Biochemist: The target is subunit 2 of molybdopterin converting factor from Actinomycetaceae: MIFDVKITEKPLADPSSSPGIADIPATSGARVVFNGCVRNHDGGQGVTHLIYSAHPEAEKFLIKAVRDAIQFSLPEGEGALSSEVAGDNAESLDAVFVRHRIGRLEIGETALLVVVDAPHRAAAFKVSTEIVDQIKAQVPIWKDQYFSDGSNHWSNCP

The starting design is a 66-residue minibinder: MVQINAFKLNEYVPYAIKFKGELFYGYVEKDEPLDKVKLSGEPDDSKVAEYKDELLKELKKFVKSN

Modelled complex:
């Protein structure tokens, strides 16, 4: 399984910072792509930009959150069986690629990119959904959101 | 003015601290005393030593209030 999980300050739409959404592996029948983008409003207020900041150790937590999501989602947690009982279900994915952007983001920019390649669509959807949820729950990234009236709100990310 | 946010994870508590126009981070294992917090700064640790005692004091207040 390809496993490529990083935090970056570079724009995710930039080929130099997202250069390795690799070609879909020949064994994969499905690719799921999630883009978490900066919206132009929140809670009925207009948003101008936001700033993500991350604990210096945040990349370790990001890697752990993605691994936990795979472990939780794959059939071993639901009574799925393999000859090794637990390990083979994590290896049934073909590729996982995750980037979380930090720093200043403008409206419409991608903050979180998740790509999951798998032999079948059910695993691809399930794992990608759980990856996003686990990242938002576990990874120490904070959001400072700026509004049109000049106010801001600093919080734990979702 | 100080603002503190935390992630309360199973094994660790990472903190972010806005203090005197600066951004600091803390990191401690869940069952360890706050005196063992690992402090760091944004963009680097150059101001951590200057504010270390004040940051720890504010973290202790935050933990008592939450």
């Amino acid at each position: 399984m390809i496993f490529d999980v990083k935090i970056t300050e570079k724009p995710l739409a930039d080929p130099s910072s997202s250069p390795g959404i690799a070609d879909i592996p020949a064994t994969s029948g499905a690719r799921v792509v999630f883009n978490g983008c900066v919206r132009n409003h929140d809670g009925g207020q207009g948003v101008t930009h936001l700033i993500y900041s991350a604990h210096p150790e945040a990349e370790k937590f990001l890697i752990k959150a993605v691994r936990d999501a795979i472990q939780f989602s794959l059939p071993e947690g639901e009574g799925a069986l393999s000859s090794e009982v637990a390990g083979d279900n994590a290896e049934s994915l073909d590729a996982v690629f995750v980037r979380h952007r930090i720093g200043r983001l403008e409206i419409g920019e991608t903050a979180l990119l998740v790509v999951v390649d798998a032999p079948h669509r059910a695993a691809a959807f399930k794992v990608s959904t759980e990856i996003v949820d686990q990242i938002k729950a576990q990874v120490p990234i904070w959001k400072d959101q700026y509004f049109s009236d000049g106010s801001n709100h600093w919080s734990n990310c979702p | 003015m100080v603002q503190i946010n935390a992630f309360k994870l199973n094994e660790y508590v990472p903190y972010a601290i806005k203090f005197k126009g600066e951004l600091f981070y803390g990191y401690v294992e869940k069952d360890e005393p706050l005196d063992k917090v690992k402090l760091s700064g944004e963009p680097d640790d150059s101001k951590v030593a200057e504010y270390k005692d004040e940051l720890l004091k504010e973290l202790k207040k935050f933990v008592k209030s939450n």

Where does it sit?

Structural biologist: Its strands cover a site running from target Ala54, His55, Pro56 and Phe61, across Pro140 and Trp142, to Asp144, Trp154 and Asn156. The structures and all effects on binding are computed predictions, not measurements.

Biochemist: A6P+P14A in the binder: keep or toss?

Structural biologist: Keep; predicted binding improves, making this variant the incumbent, our best so far. In strand 1, Pro6 retains alanine's backbone hydrogen bond to target Asn156. In strand 2, position 14 trades target His55 and Pro140 for Trp142. Binder Asn5 also gains hydrogen bonds to target Trp142 and Trp154. Strand 1 may sit better, but neither mutation can take the credit alone.

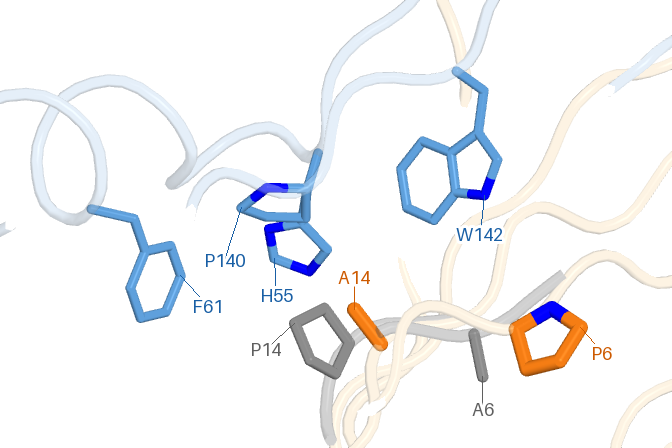
A6P+P14A, with old side chains gray, new ones orange, and target His55, Phe61, Pro140 and Trp142 blue. The close-ups each come from a single predicted structure, whose polar contacts are dashed; the text goes by what most predictions agree on, which may be fewer bonds.

Biochemist: Does K18F+S40K tend to improve or spoil binding?

Structural biologist: It is predicted to spoil it badly. Binder Lys18 forms a salt bridge with target Asp144 and rests against Trp154, while binder Ser40 grazes target Pro56. The variant cannot be placed reliably. Losing the charge pair may hurt, but either mutation could be responsible.

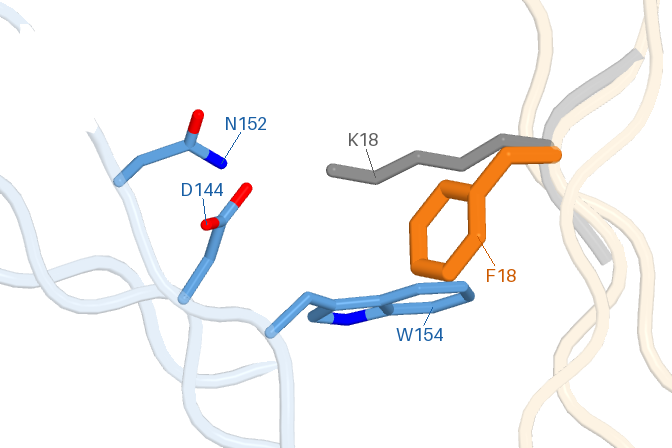
K18F, overlaid on the earlier pose, with target Asp144, Asn152 and Trp154.

Biochemist: Tell me whether E42H gains or loses affinity.

Structural biologist: It loses a great deal of predicted affinity. Glu42 lies in a binder loop with no consistent target contact, yet histidine leaves the binding arrangement uncertain. The contacts don't explain this.

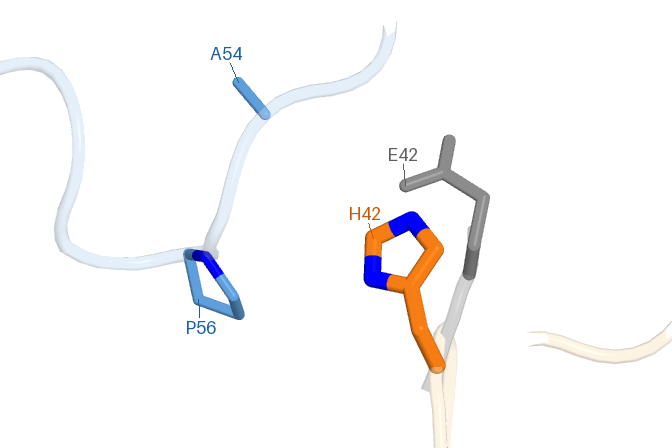
E42H with target Ala54 and Pro56.

Biochemist: Is N5H+F7T a poorer binder than the incumbent?

Structural biologist: Yes, far poorer in the prediction. Binder Phe7 spreads over target residues 137 to 140, Trp142 and Asn156; threonine reaches only the last two, hydrogen-bonding to Asn156. Binder His5 keeps the backbone bond to target Trp142, but loses asparagine's packing there and on Ser155, along with its bond to the Trp154 backbone. Together, the mutations probably loosen strand 1.

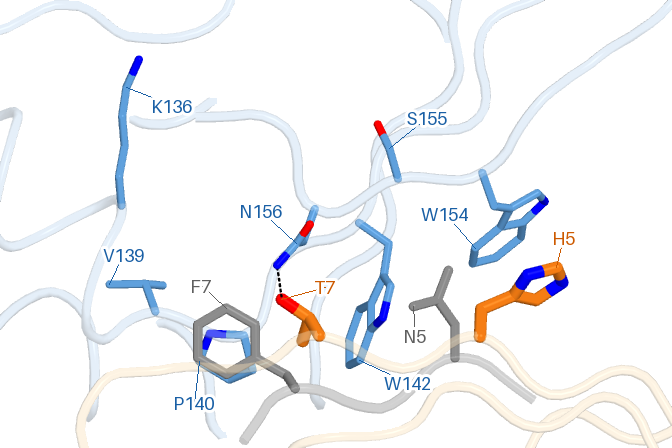
N5H+F7T with target Val139, Pro140, Trp142, Trp154 and Asn156.

Biochemist: Classify the effect of Q3E on affinity: enhancing, neutral or detrimental?

Structural biologist: Neutral, as modelled, so the incumbent stays. Glutamine and glutamate both lie against target Trp154, suggesting that this strand 1 contact depends little on charge.

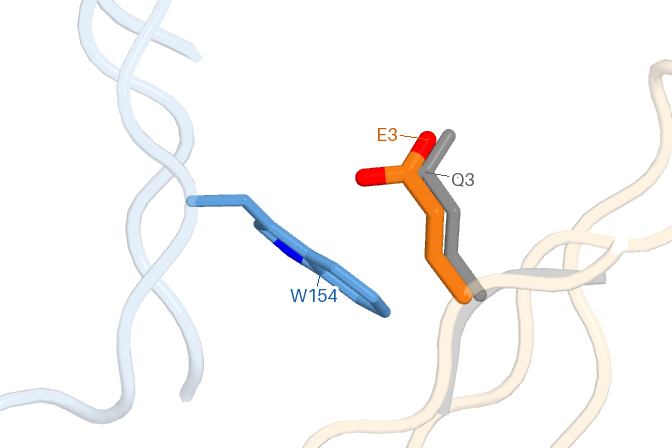
Q3E with target Trp154.

Biochemist: Claim: S40I and the incumbent bind about equally. True or false?

Structural biologist: False; the variant is expected to bind far worse. In strand 4, isoleucine presses against target Pro56, which serine only brushes. Elsewhere, binder Tyr12 loses its contact with target Phe61 and its hydrogen bond to the Gln138 backbone. The added bulk may shift how the binder sits.

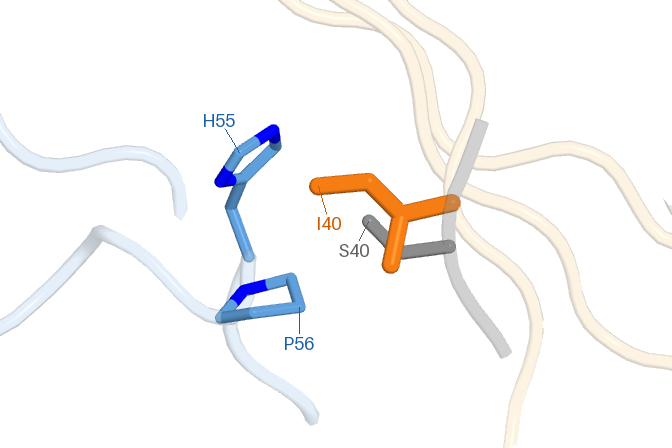
S40I with target His55 and Pro56.

Biochemist: A16I: keep or toss?

Structural biologist: Toss; computed binding worsens sharply. Like alanine, isoleucine at this strand 2 position touches target Trp142 and Trp154. However, binder Asn5 and Pro6 lose their hydrogen bonds to target Trp154 and Asn156, respectively. The branched side chain probably needs more room than the tryptophans allow, disturbing strand 1.

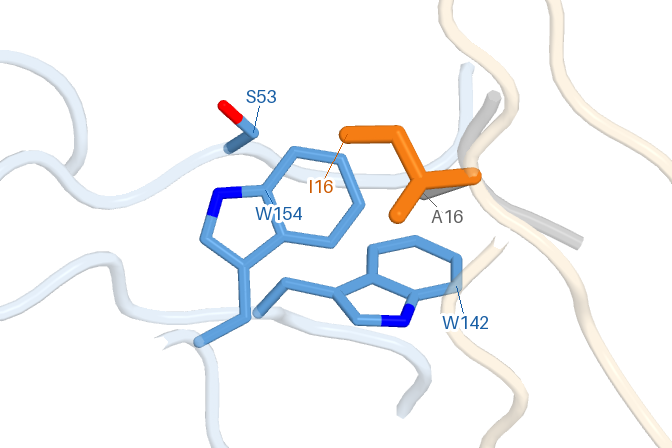
A16I with target Ser53, Trp142 and Trp154.

Biochemist: Is N5S likely to improve binding or spoil it?

Structural biologist: To spoil it, by prediction. Serine keeps the backbone bond to target Trp142 and adds another hydrogen bond there. But it gives up asparagine's packing against Trp142 and Ser155, and the bond to the Trp154 backbone. It may be too short to span this patch.

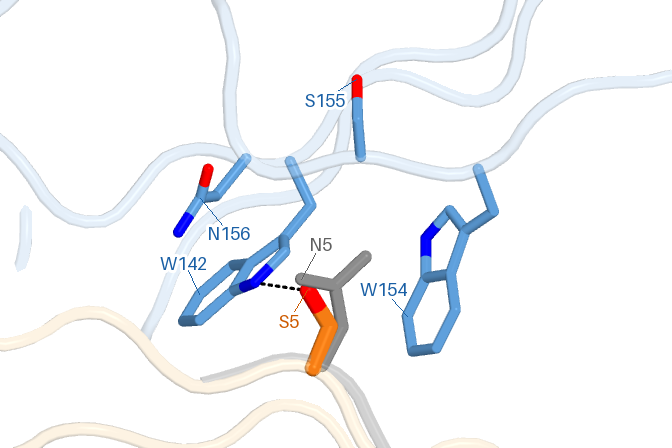
N5S with target Trp142, Trp154, Ser155 and Asn156.

Biochemist: Does A14L gain or lose affinity?

Structural biologist: It gains predicted affinity and becomes the incumbent. Alanine touches only target Trp142, whereas leucine reaches His55, Phe61 and Pro140. Binder Leu9 also replaces Tyr12 against target Phe61. Leucine plausibly fills space among those three rings, burying nonpolar surface that a methyl group cannot reach.

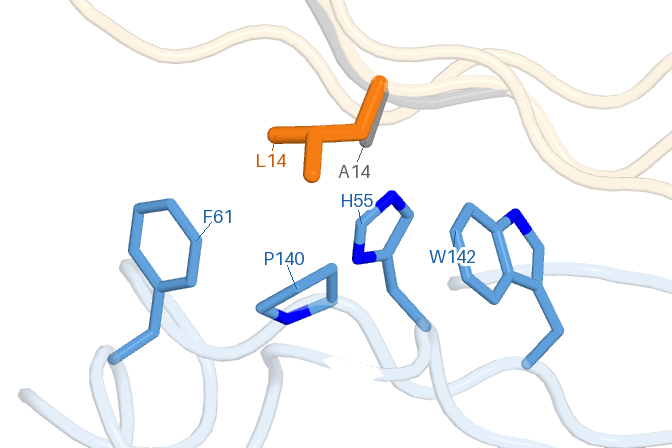
A14L with target His55, Phe61, Pro140 and Trp142.

Biochemist: Is Y27I a poorer binder than this incumbent?

Structural biologist: No, it is modelled as a better one and is carried forward. In strand 3, tyrosine contacts only target Phe61, while isoleucine meets both His55 and Phe61. Binder Tyr12 also returns to target Phe61. A compact aliphatic side chain seems to fit better on the patch shared with binder Leu14.

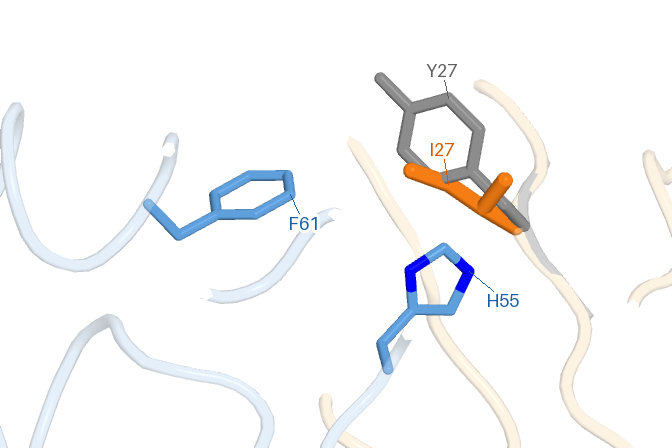
Y27I with target His55 and Phe61.

Biochemist: Is Q3E+N5L enhancing, neutral or detrimental?

Structural biologist: Neutral for predicted affinity, so neither mutation is retained. Binder Glu3 keeps glutamine's contact with target Trp154. Binder Leu5 loses asparagine's hydrogen bond to that residue's backbone, but preserves the backbone bond to target Trp142 and the packing against Trp142, Trp154 and Ser155. Filling this space may matter more than the side-chain hydrogen bond.

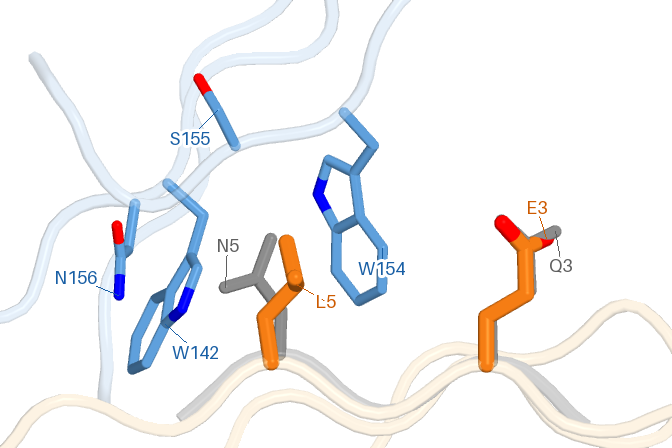
Q3E+N5L with target Trp142, Trp154, Ser155 and Asn156.

Biochemist: True or false: A16Y binds about as well as the incumbent.

Structural biologist: False; it is predicted to bind worse. Tyrosine keeps target Trp142 and reaches Ser53, but loses alanine's contact with Trp154. Binder Asn5 also sheds some packing and its bond to target Trp154, again suggesting crowding.

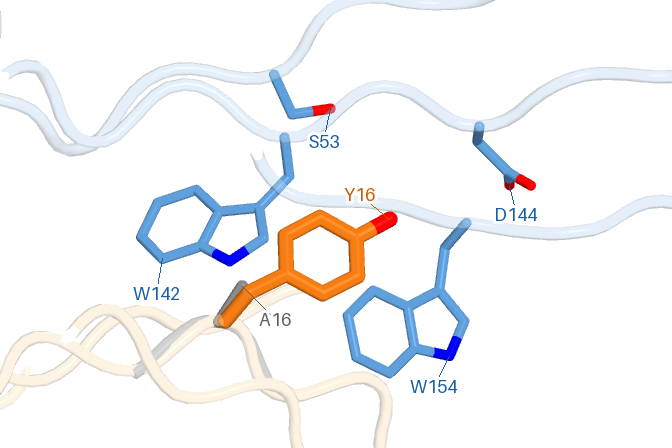
A16Y with target Ser53, Trp142, Asp144 and Trp154.

Biochemist: Keep or toss Y25Q?

Structural biologist: Toss; modelled binding is far worse. Tyr25, in binder strand 3, hydrogen-bonds to the backbone of target Ala54 and nestles against Ala54, His55, Pro56 and Trp142. With glutamine, no dependable placement emerges. An amide can form hydrogen bonds, but presumably cannot replace the ring's reach and broad surface.

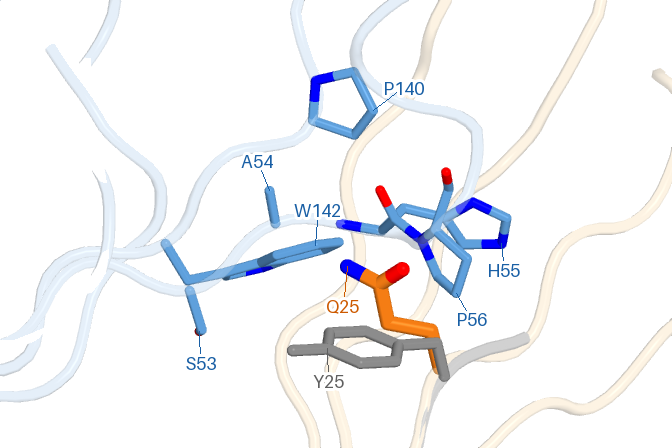
Y25Q, overlaid on the earlier pose, with target Ala54, His55, Pro56 and Trp142.

Biochemist: Does F7Q improve or spoil binding?

Structural biologist: Seemingly neither, in the prediction, so binder Phe7 stays. Glutamine gives up much of the ring's packing, keeping target Pro140 and Asn156, but adds a hydrogen bond to the Val139 backbone. That may compensate, even though binder Pro6 loses its bond to target Asn156.

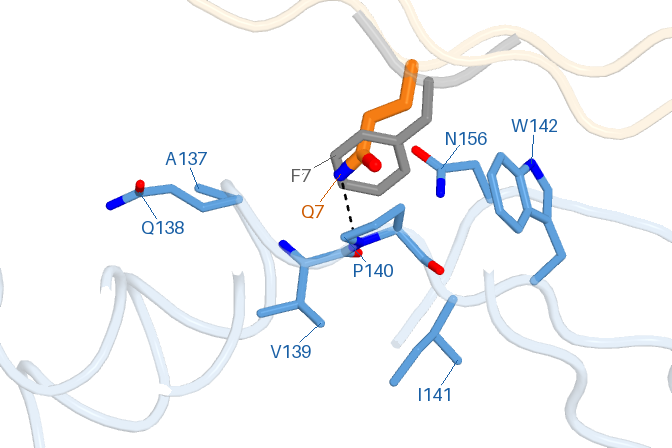
F7Q with target Ala137, Gln138, Val139, Pro140, Trp142 and Asn156.

Biochemist: Tell me whether Y15L gains or loses affinity.

Structural biologist: It loses heavily in computed affinity. Either side chain only skims target Trp142, yet binder Tyr25 loses its bond to target Ala54, and binder Ile27 leaves target His55 and Phe61. Tyr15 may support the binder's sheet from strand 2, holding strand 3 in position.

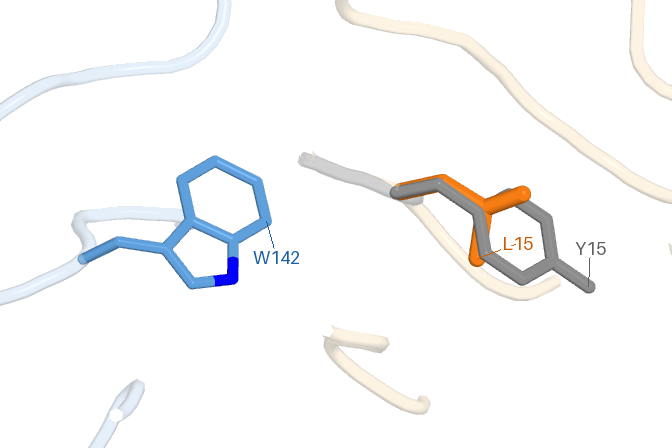
Y15L with target Trp142.

Biochemist: Is A16F a poorer binder than the incumbent?

Structural biologist: Yes, it is expected to be much poorer. Phenylalanine keeps both target tryptophans and adds Ala54, His55 and Pro140, but binder Asn5 loses its hydrogen bonds to target Trp142 and Trp154. As with isoleucine and tyrosine, the bulk appears to unseat strand 1.

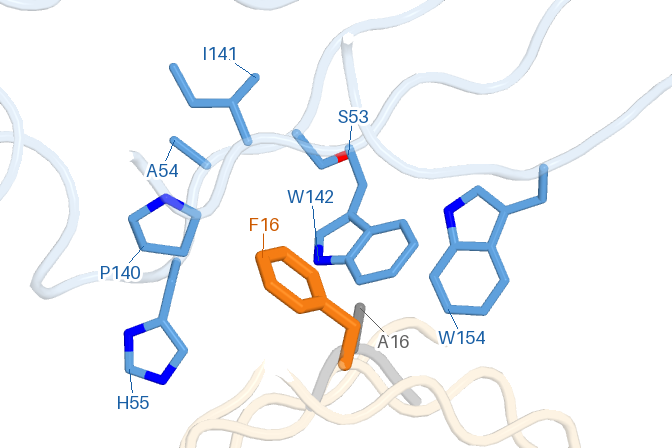
A16F with target Ala54, His55, Pro140, Trp142 and Trp154.

Biochemist: Which design is best overall?

Structural biologist: The one carrying A6P+P14L+Y27I, with position 14 reached by way of alanine. It is predicted to bind far better than the start, with a confidently modelled interface: MVQINPFKLNEYVLYAIKFKGELFYGIVEKDEPLDKVKLSGEPDDSKVAEYKDELLKELKKFVKSN

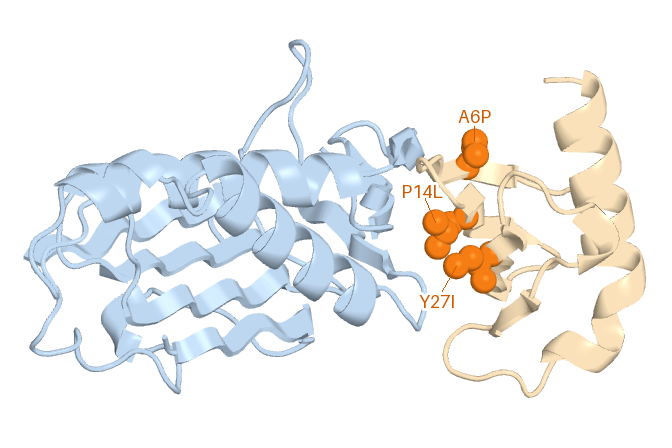
The final complex, with the target pale blue, the binder pale orange, and the side chains from A6P+P14L+Y27I as orange spheres.

Biochemist: What does this target want from a binder?

Structural biologist: The predictions favor aliphatic side chains, Leu14 and Ile27, against target His55 and Phe61, and a small Ala16 against target Trp142 and Trp154. Binder Tyr25 supplies both ring packing and a hydrogen bond to target Ala54.

Along binder strand 1, they favor asparagine or leucine at position 5, and accept glutamine or glutamate at 3 and phenylalanine or glutamine at 7. Binder Pro6 and the Lys18 salt bridge to target Asp144 look worth retaining, though neither is examined alone.

They argue against bulk at binder positions 16 and 40, serine at 5 and glutamine at 25. They also call for caution with binder Tyr15 and Glu42, where a mutation can be costly despite little or no direct contact with the target.